The target is an HD/PDEase domain-containing protein from Pseudomonadota.

Target sequence: MRKGTQIPYTSHLLGVASLVLENGGDEEQAIAGLLHDAIEDVGPHVAPTISGMFGDRVLRIVEGCTDGVPDASGHKPDWRTRKETYLAHLERAEPDVLLVSASDKLYNARAIVTDLHTIGRAVFERFTAGEAGTLWYYGELSRIFAERLPGALSMEIARTVDSMRTAVAS

Starting minibinder: QRRRRSPAEIEAEDEEAVALFRSVKRKLARKLGARAQPTLVRVFFAIRFFIELEDAQTGDEEEAEEDLRRLEAVVLQ

Predicted starting complex, target first:
């Protein structure tokens, strides 16, 4: 029996790790790619276990890919504030963090394009920010990665974001 | 918040997960040669850790164990 809505898709985790390795990342970056949502999904108390099992560098990269943690009362800042904070963080992040983040965002961007092909613009009903917010965010990611991580990965992100824009305009 | 997946979507994701793990195995072999196997084991432990963490919050461990057995078979090949 498969848990439908409550388990992260294992293919997503492995897809991110595969992209990390494909684009020159090392094994610690690949492991961080597998774990990139662990703190966001479970909470900051998991951090000592990650460093104990996989090392301090893996934890640092996972932390660098985390864009929102609930406060003590369970609240997160609003979506736009979280993304603006994360984008500002990426402008300063270390290159090893950038590679993992870019791999995750490429995987996500490709999934959106696939869903646009399948169900059209209805895909944006799944996102708090809607169509305009989602396109803004991926546009900003594309710009930052092109500047900070020039190469095949950022070029593919830019190409995928262009495909997203084209699919929306149709 | 995640939408419910259809049975067909679940089957396709399972097939894709195994294929992606084989891709990770191949990439590690190219990068590390004979030393790839211990790293592949660590990758598997990272996946198991995260899935078990998520399951502990939901209490549904039986499905996770079957999925992990499929991935473990790739490690043991």
């Amino acid at each position: 029996m498969r848990k439908g809505t409550q388990i992260p898709y294992t293919s997503h985790l492995l897809g991110v790790a595969s992209l990390v390795l494909e684009n020159g990342g090392d094994e610690e970056q690949a492991i961080a790619g597998l774990l990139h949502d662990a703190i966001e999904d479970v909470g900051p108390h998991v951090a000592p276990t990650i460093s104990g099992m996989f090392g301090d560098r893996v934890l640092r990269i996972v932390e660098g890919c985390t864009d929102g943690v609930p406060d003590a009362s369970g609240h997160k800042p609003d979506w736009r504030t979280r993304k603006e904070t994360y984008l500002a963080h990426l402008e300063r992040a270390e290159p090893d963090v950038l590679l993992v983040s870019a791999s995750d965002k490429l995987y996500n961007a490709r999934a959106i394009v696939t869903d646009l092909h399948t169900i059209g613009r209805a895909v944006f009903e799944r996102f708090t920010a809607g169509e305009a917010g989602t396109l803004w965010y991926y546009g900003e990611l594309s710009r930052i990665f092109a500047e900070r991580l020039p190469g095949a990965l950022s070029m593919e992100i830019a190409r995928t974001v262009d495909s997203m824009r084209t699919a929306v305009a149709s | 918040q995640r939408r419910r997946r259809s049975p067909a979507e679940i089957e396709a994701e399972d097939e894709e997960a195994v294929a992606l793990f084989r891709s990770v195995k191949r990439k590690l072999a190219r990068k590390l040669g004979a030393r790839a196997q211990p790293t592949l084991v660590r990758v598997f432990f990272a996946i198991r850790f995260f899935i078990e963490l998520e399951d502990a919050q939901t209490g549904d461990e039986e499905e996770a164990e079957e999925d992990l057995r499929r991935l473990e078979a790739v490690v043991l090949q």

Every structure and outcome we discuss is a computational prediction, judged at the binding interface, rather than a measurement.

## Trial 1

We begin with R2N, K27R and Q57H together, and the design ranks worse than the start. Binder position 2 lets go of target Thr5 and Ile7, and position 57 stops grazing target Asp41 and Val42. The binder's Arg27 also lacks the hydrogen bond that lysine makes to target Ser18. We cannot separate these effects, and we keep the start.

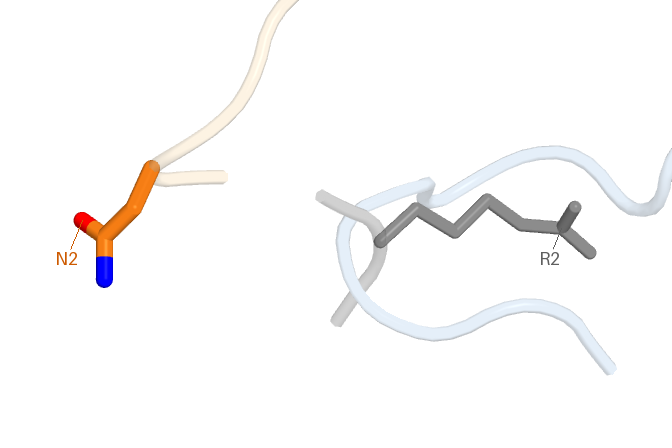
R2N, with the old binder overlaid on the new pose, the old side chain gray and the new orange; target residues, blue elsewhere, are too distant to draw. Throughout, dashed lines are the polar contacts of just the one model drawn; the text goes by what most predictions agree on, which may be fewer bonds.

## Trial 2

V24Y, in the binder's first helix, ranks worse and is dropped. Valine rests against target Ala17 and Ser18. Tyrosine also reaches Leu14 and Leu21, but the binder shifts, and its Arg5 and Glu13 leave target Tyr9. The ring is probably too bulky for helices this close together.

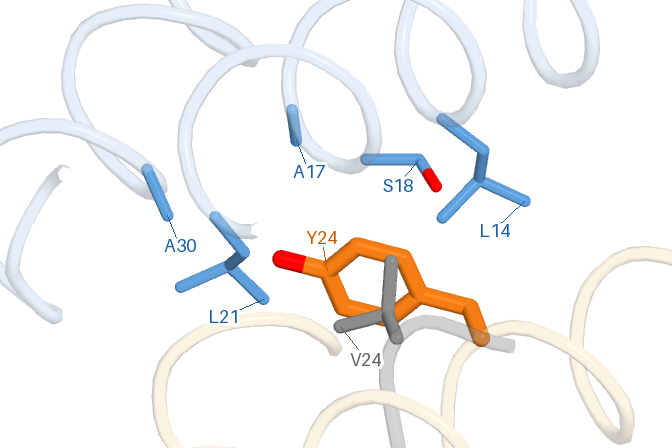
V24Y beside target Leu14, Ala17, Ser18 and Leu21.

## Trial 3

With F50V, in the second helix, the binder ranks far better, giving us a new best design so far. Phenylalanine meets target Pro8, Leu13, Leu35, Asp37 and Ala38. Valine keeps the leucines and adds Tyr9, while binder Ile47 trades target Leu14 for Thr10 and Leu13. A compact hydrophobic group may let the helix settle where a large ring crowds it.

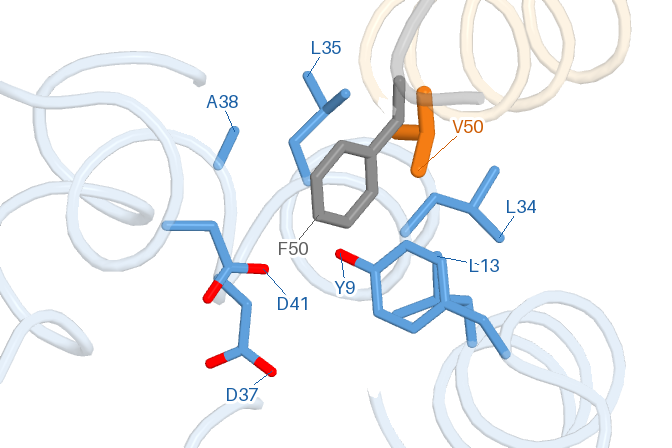
F50V among target Tyr9, Leu13, Leu35, Asp37 and Ala38.

## Trial 4

Adding D14M, S23D and F45K yields a design that ranks better, and all three carry forward. Binder Met14 finds a hydrophobic partner in target Ile7, where aspartate has no stable contact. Binder Asp23 preserves serine's hydrogen bond to target Ser18. Binder Lys45 lies against target Met53 and Phe54, whereas phenylalanine only brushes Phe54. No single mutation can take the credit.

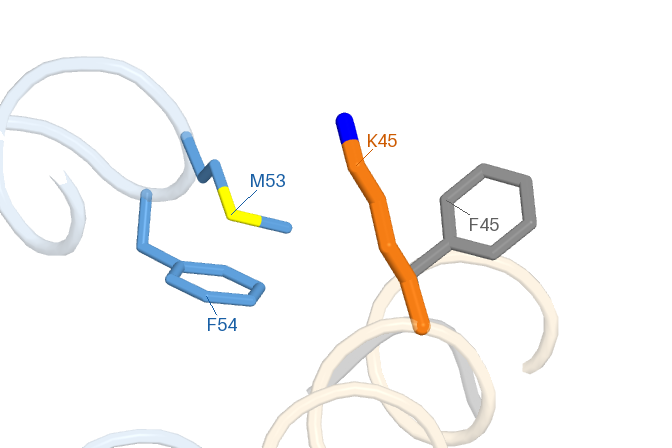
F45K next to target Met53 and Phe54.

## Trial 5

R35N, in the second helix, leaves the ranking about the same and is not kept. Neither side chain engages the target consistently, which probably explains why removing the charge matters so little.

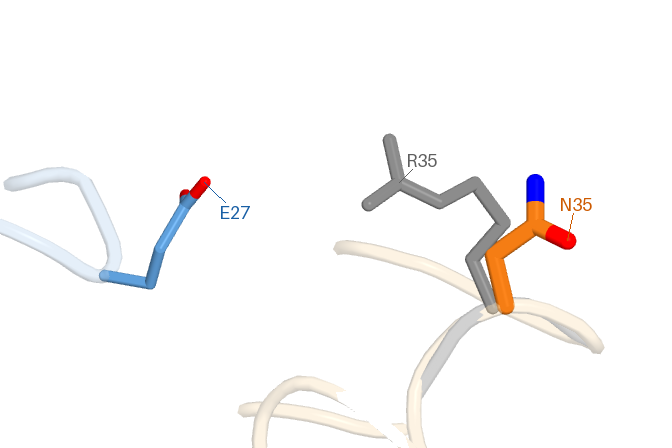
R35N with target Glu27.

## Trial 6

Further along that helix, I47A ranks about level with the best design so far. Isoleucine touches target Leu14 and Leu34, while alanine merely skims Leu34. New contacts from the binder's first helix to target Thr10, Ser11 and Gly15 may offset the loss. We keep isoleucine.

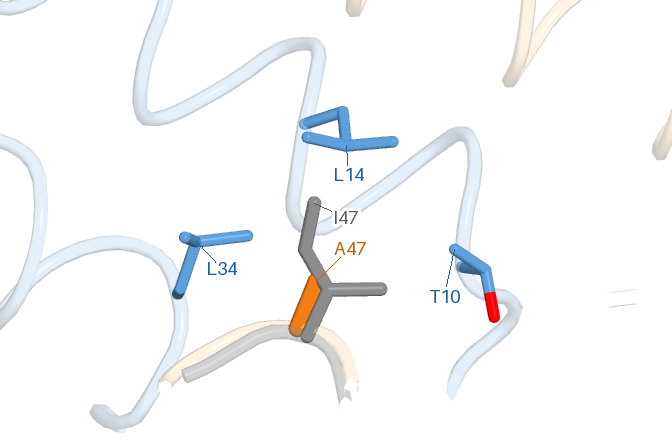
I47A near target Thr10, Leu14 and Leu34.

## Trial 7

At the same position, I47M makes no real difference to the ranking. Methionine retains target Leu14 and Leu34 and adds Thr10, while binder Lys45 leaves target Met53 and Phe54. The site seems to tolerate nonpolar side chains of different lengths, and isoleucine stays.

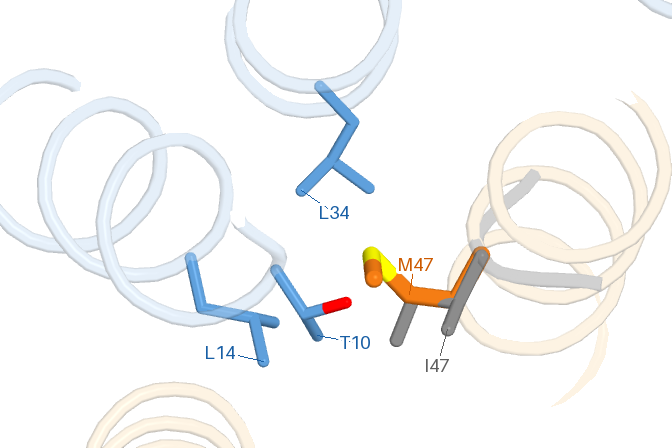
I47M with target Thr10, Leu14 and Leu34.

## Trial 8

D55A, also in the second helix, ranks better and joins the best design so far. The aspartate forms a salt bridge with target Lys3 in the starting design but by now has no stable partner, and alanine only grazes target Gln6.

The gain may therefore be indirect. Binder Arg5 now hydrogen-bonds to the backbone of target Lys3 and Gly4, and binder Ile10 meets that same Lys3. This hold on the target's N-terminal loop may outweigh losses such as binder Phe49 leaving target Leu35 and Ile50.

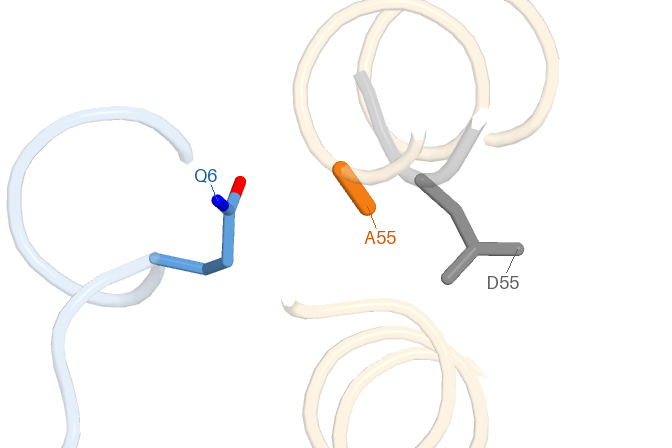
D55A beside target Gln6.

## Trial 9

Back in the first helix, L20V ranks about the same. Leucine spans target Ser11, Leu14 and Gly15, while the shorter valine reaches only Leu14. That hydrophobic contact may be enough here, but leucine remains.

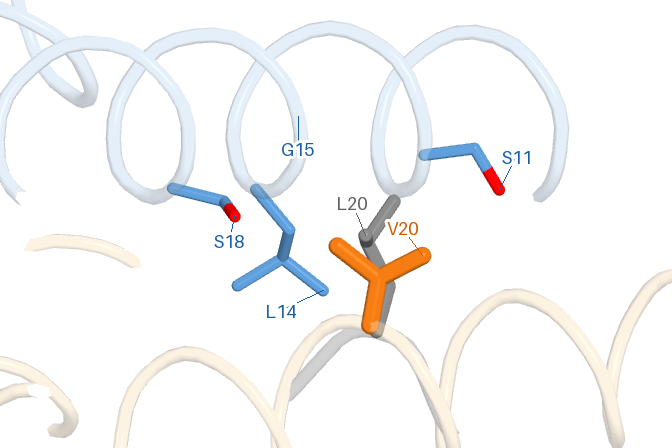
L20V facing target Ser11, Leu14, Gly15 and Ser18.

## Trial 10

With L53M, in the second helix, the ranking holds steady. Both side chains lean on target Val42, as we might expect of similarly sized hydrophobic groups. We leave this mutation behind.

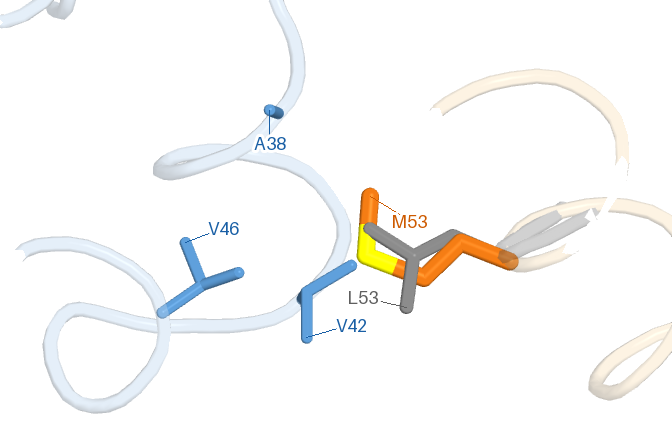
L53M near target Ala38, Val42 and Val46.

## Trial 11

K27H, in the first helix, ranks on a par with the best design so far. Lysine lies along target Leu21 and Glu22, with a hydrogen bond to Ser18 and a salt bridge to Glu22. Histidine touches the same residues without either polar bond, suggesting that covering this patch can suffice. Lysine stays.

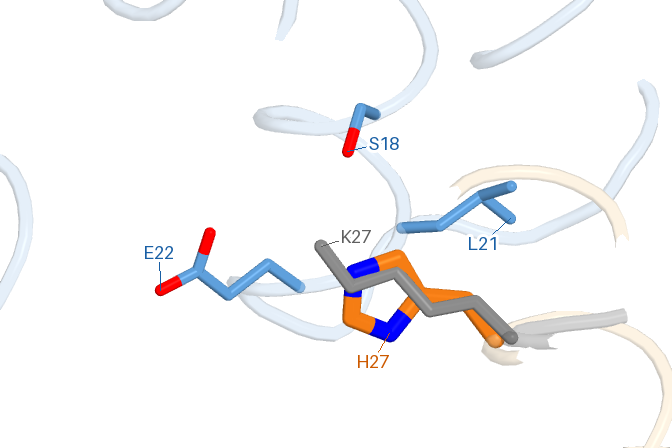
K27H against target Ser18, Leu21 and Glu22.

## Trial 12

V43I, in the second helix, leaves the ranking essentially unchanged. Isoleucine extends valine's contact with target Ile31 to Leu34, and binder Arg42 gains a salt bridge to target Glu27. The contacts do not explain why this brings no benefit. We retain valine.

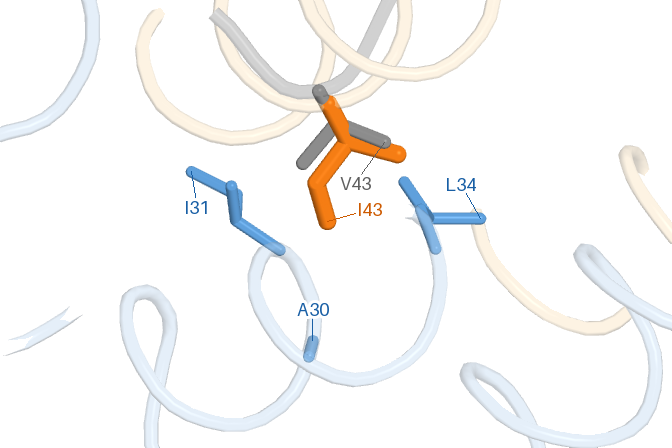
V43I beside target Ala30, Ile31 and Leu34.

## Trial 13

After A17G, in the first helix, the design ranks worse, so alanine stays. Alanine lightly brushes target Ile7, Thr10, Ser11 and Leu14; glycine keeps only Ser11 and Leu14. Binder Arg5 and Ile10 also lose target Lys3. Glycine tends to destabilize helices, which might loosen this end of the binder.

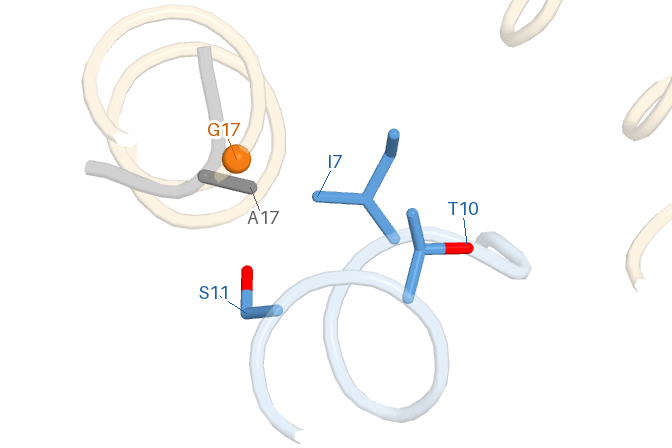
A17G near target Ile7, Thr10 and Ser11.

## Trial 14

A46Y, in the second helix, ranks worse and is set aside. Alanine nestles among target Ile31, Leu34, Leu35 and Phe54. Tyrosine reaches Ala38 but gives up Ile31 and Phe54. This hydrophobic hollow apparently suits a methyl group better than a large ring with a polar tip.

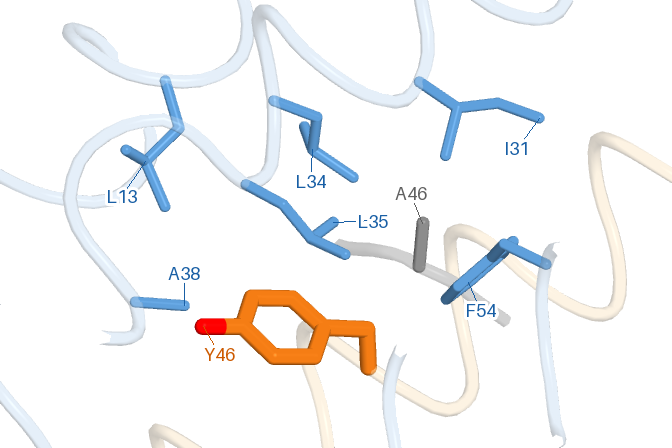
A46Y among target Ile31, Leu34, Leu35, Ala38 and Phe54.

## Trial 15

F21Y adds a hydroxyl in the first helix, and the result ranks worse. Either ring contacts target Leu14, so the local contacts offer no explanation. Farther away, binder Arg5 and Ile10 lose contacts with the target's N-terminal loop, which may contribute. We keep phenylalanine.

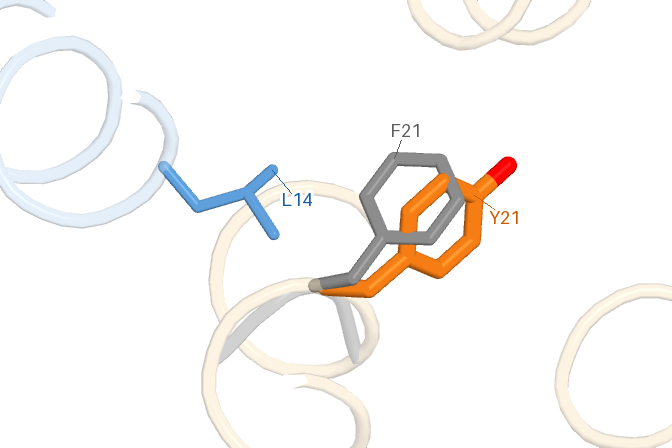
F21Y next to target Leu14.

## Trial 16

K27Y ranks worse than the best design so far and is not adopted. Tyrosine stays against target Leu21 and Glu22 but lacks lysine's salt bridge and, unlike histidine, loses Ser18 altogether. Binder Arg5 also releases the target's backbone. Arginine misses target Ser18 too, in the combined first trial, so reaching that serine may matter.

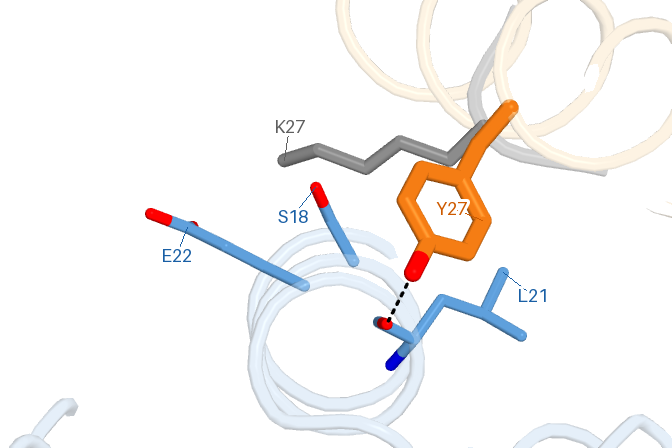
K27Y with target Ser18, Leu21 and Glu22.

## What this target wants

The overall best design comes from trial 8. It carries D14M, S23D, F45K, F50V and D55A, ranks far better than the start, and has a confidently predicted interface.

Its sequence: QRRRRSPAEIEAEMEEAVALFRDVKRKLARKLGARAQPTLVRVFKAIRFVIELEAAQTGDEEEAEEDLRRLEAVVLQ

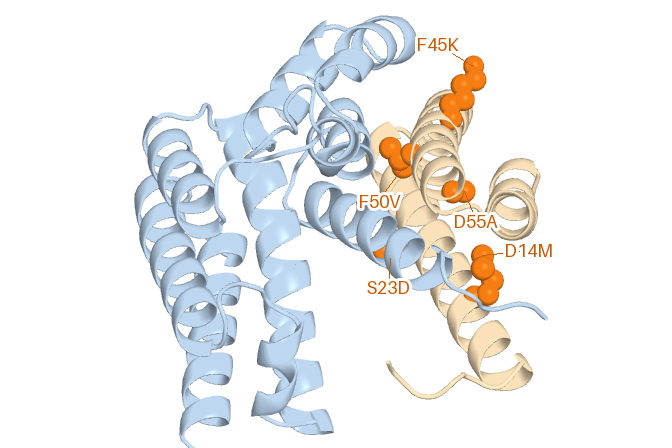
The whole final complex, with the target pale blue, the binder pale orange and side chains that differ from the start as orange spheres.

The predictions favor two binder helices laid against the target's hydrophobic helical surface. On the binder's second helix, they favor compact nonpolar side chains: above all Val50, against target Leu13 and Leu35, and Ala46, beside target Ile31 and Phe54. On the first, they favor binder Ala17, Phe21 and Val24, facing the target helix that bears Leu14 and Ser18. Binder positions 20, 43, 47 and 53 accept the nonpolar alternatives tried.

Around this core, the predictions favor lysine or histidine at binder position 27, spanning target Ser18 to Glu22, and alanine over aspartate at 55. The best design also holds the target's N-terminal loop through binder Arg5 and Ile10, with binder Glu66 and Asp67 pairing with target Arg2. The changes to avoid, by these predictions, are bulky aromatic rings at binder positions 24, 46 and 50, tyrosine at 21 or 27, and glycine at 17.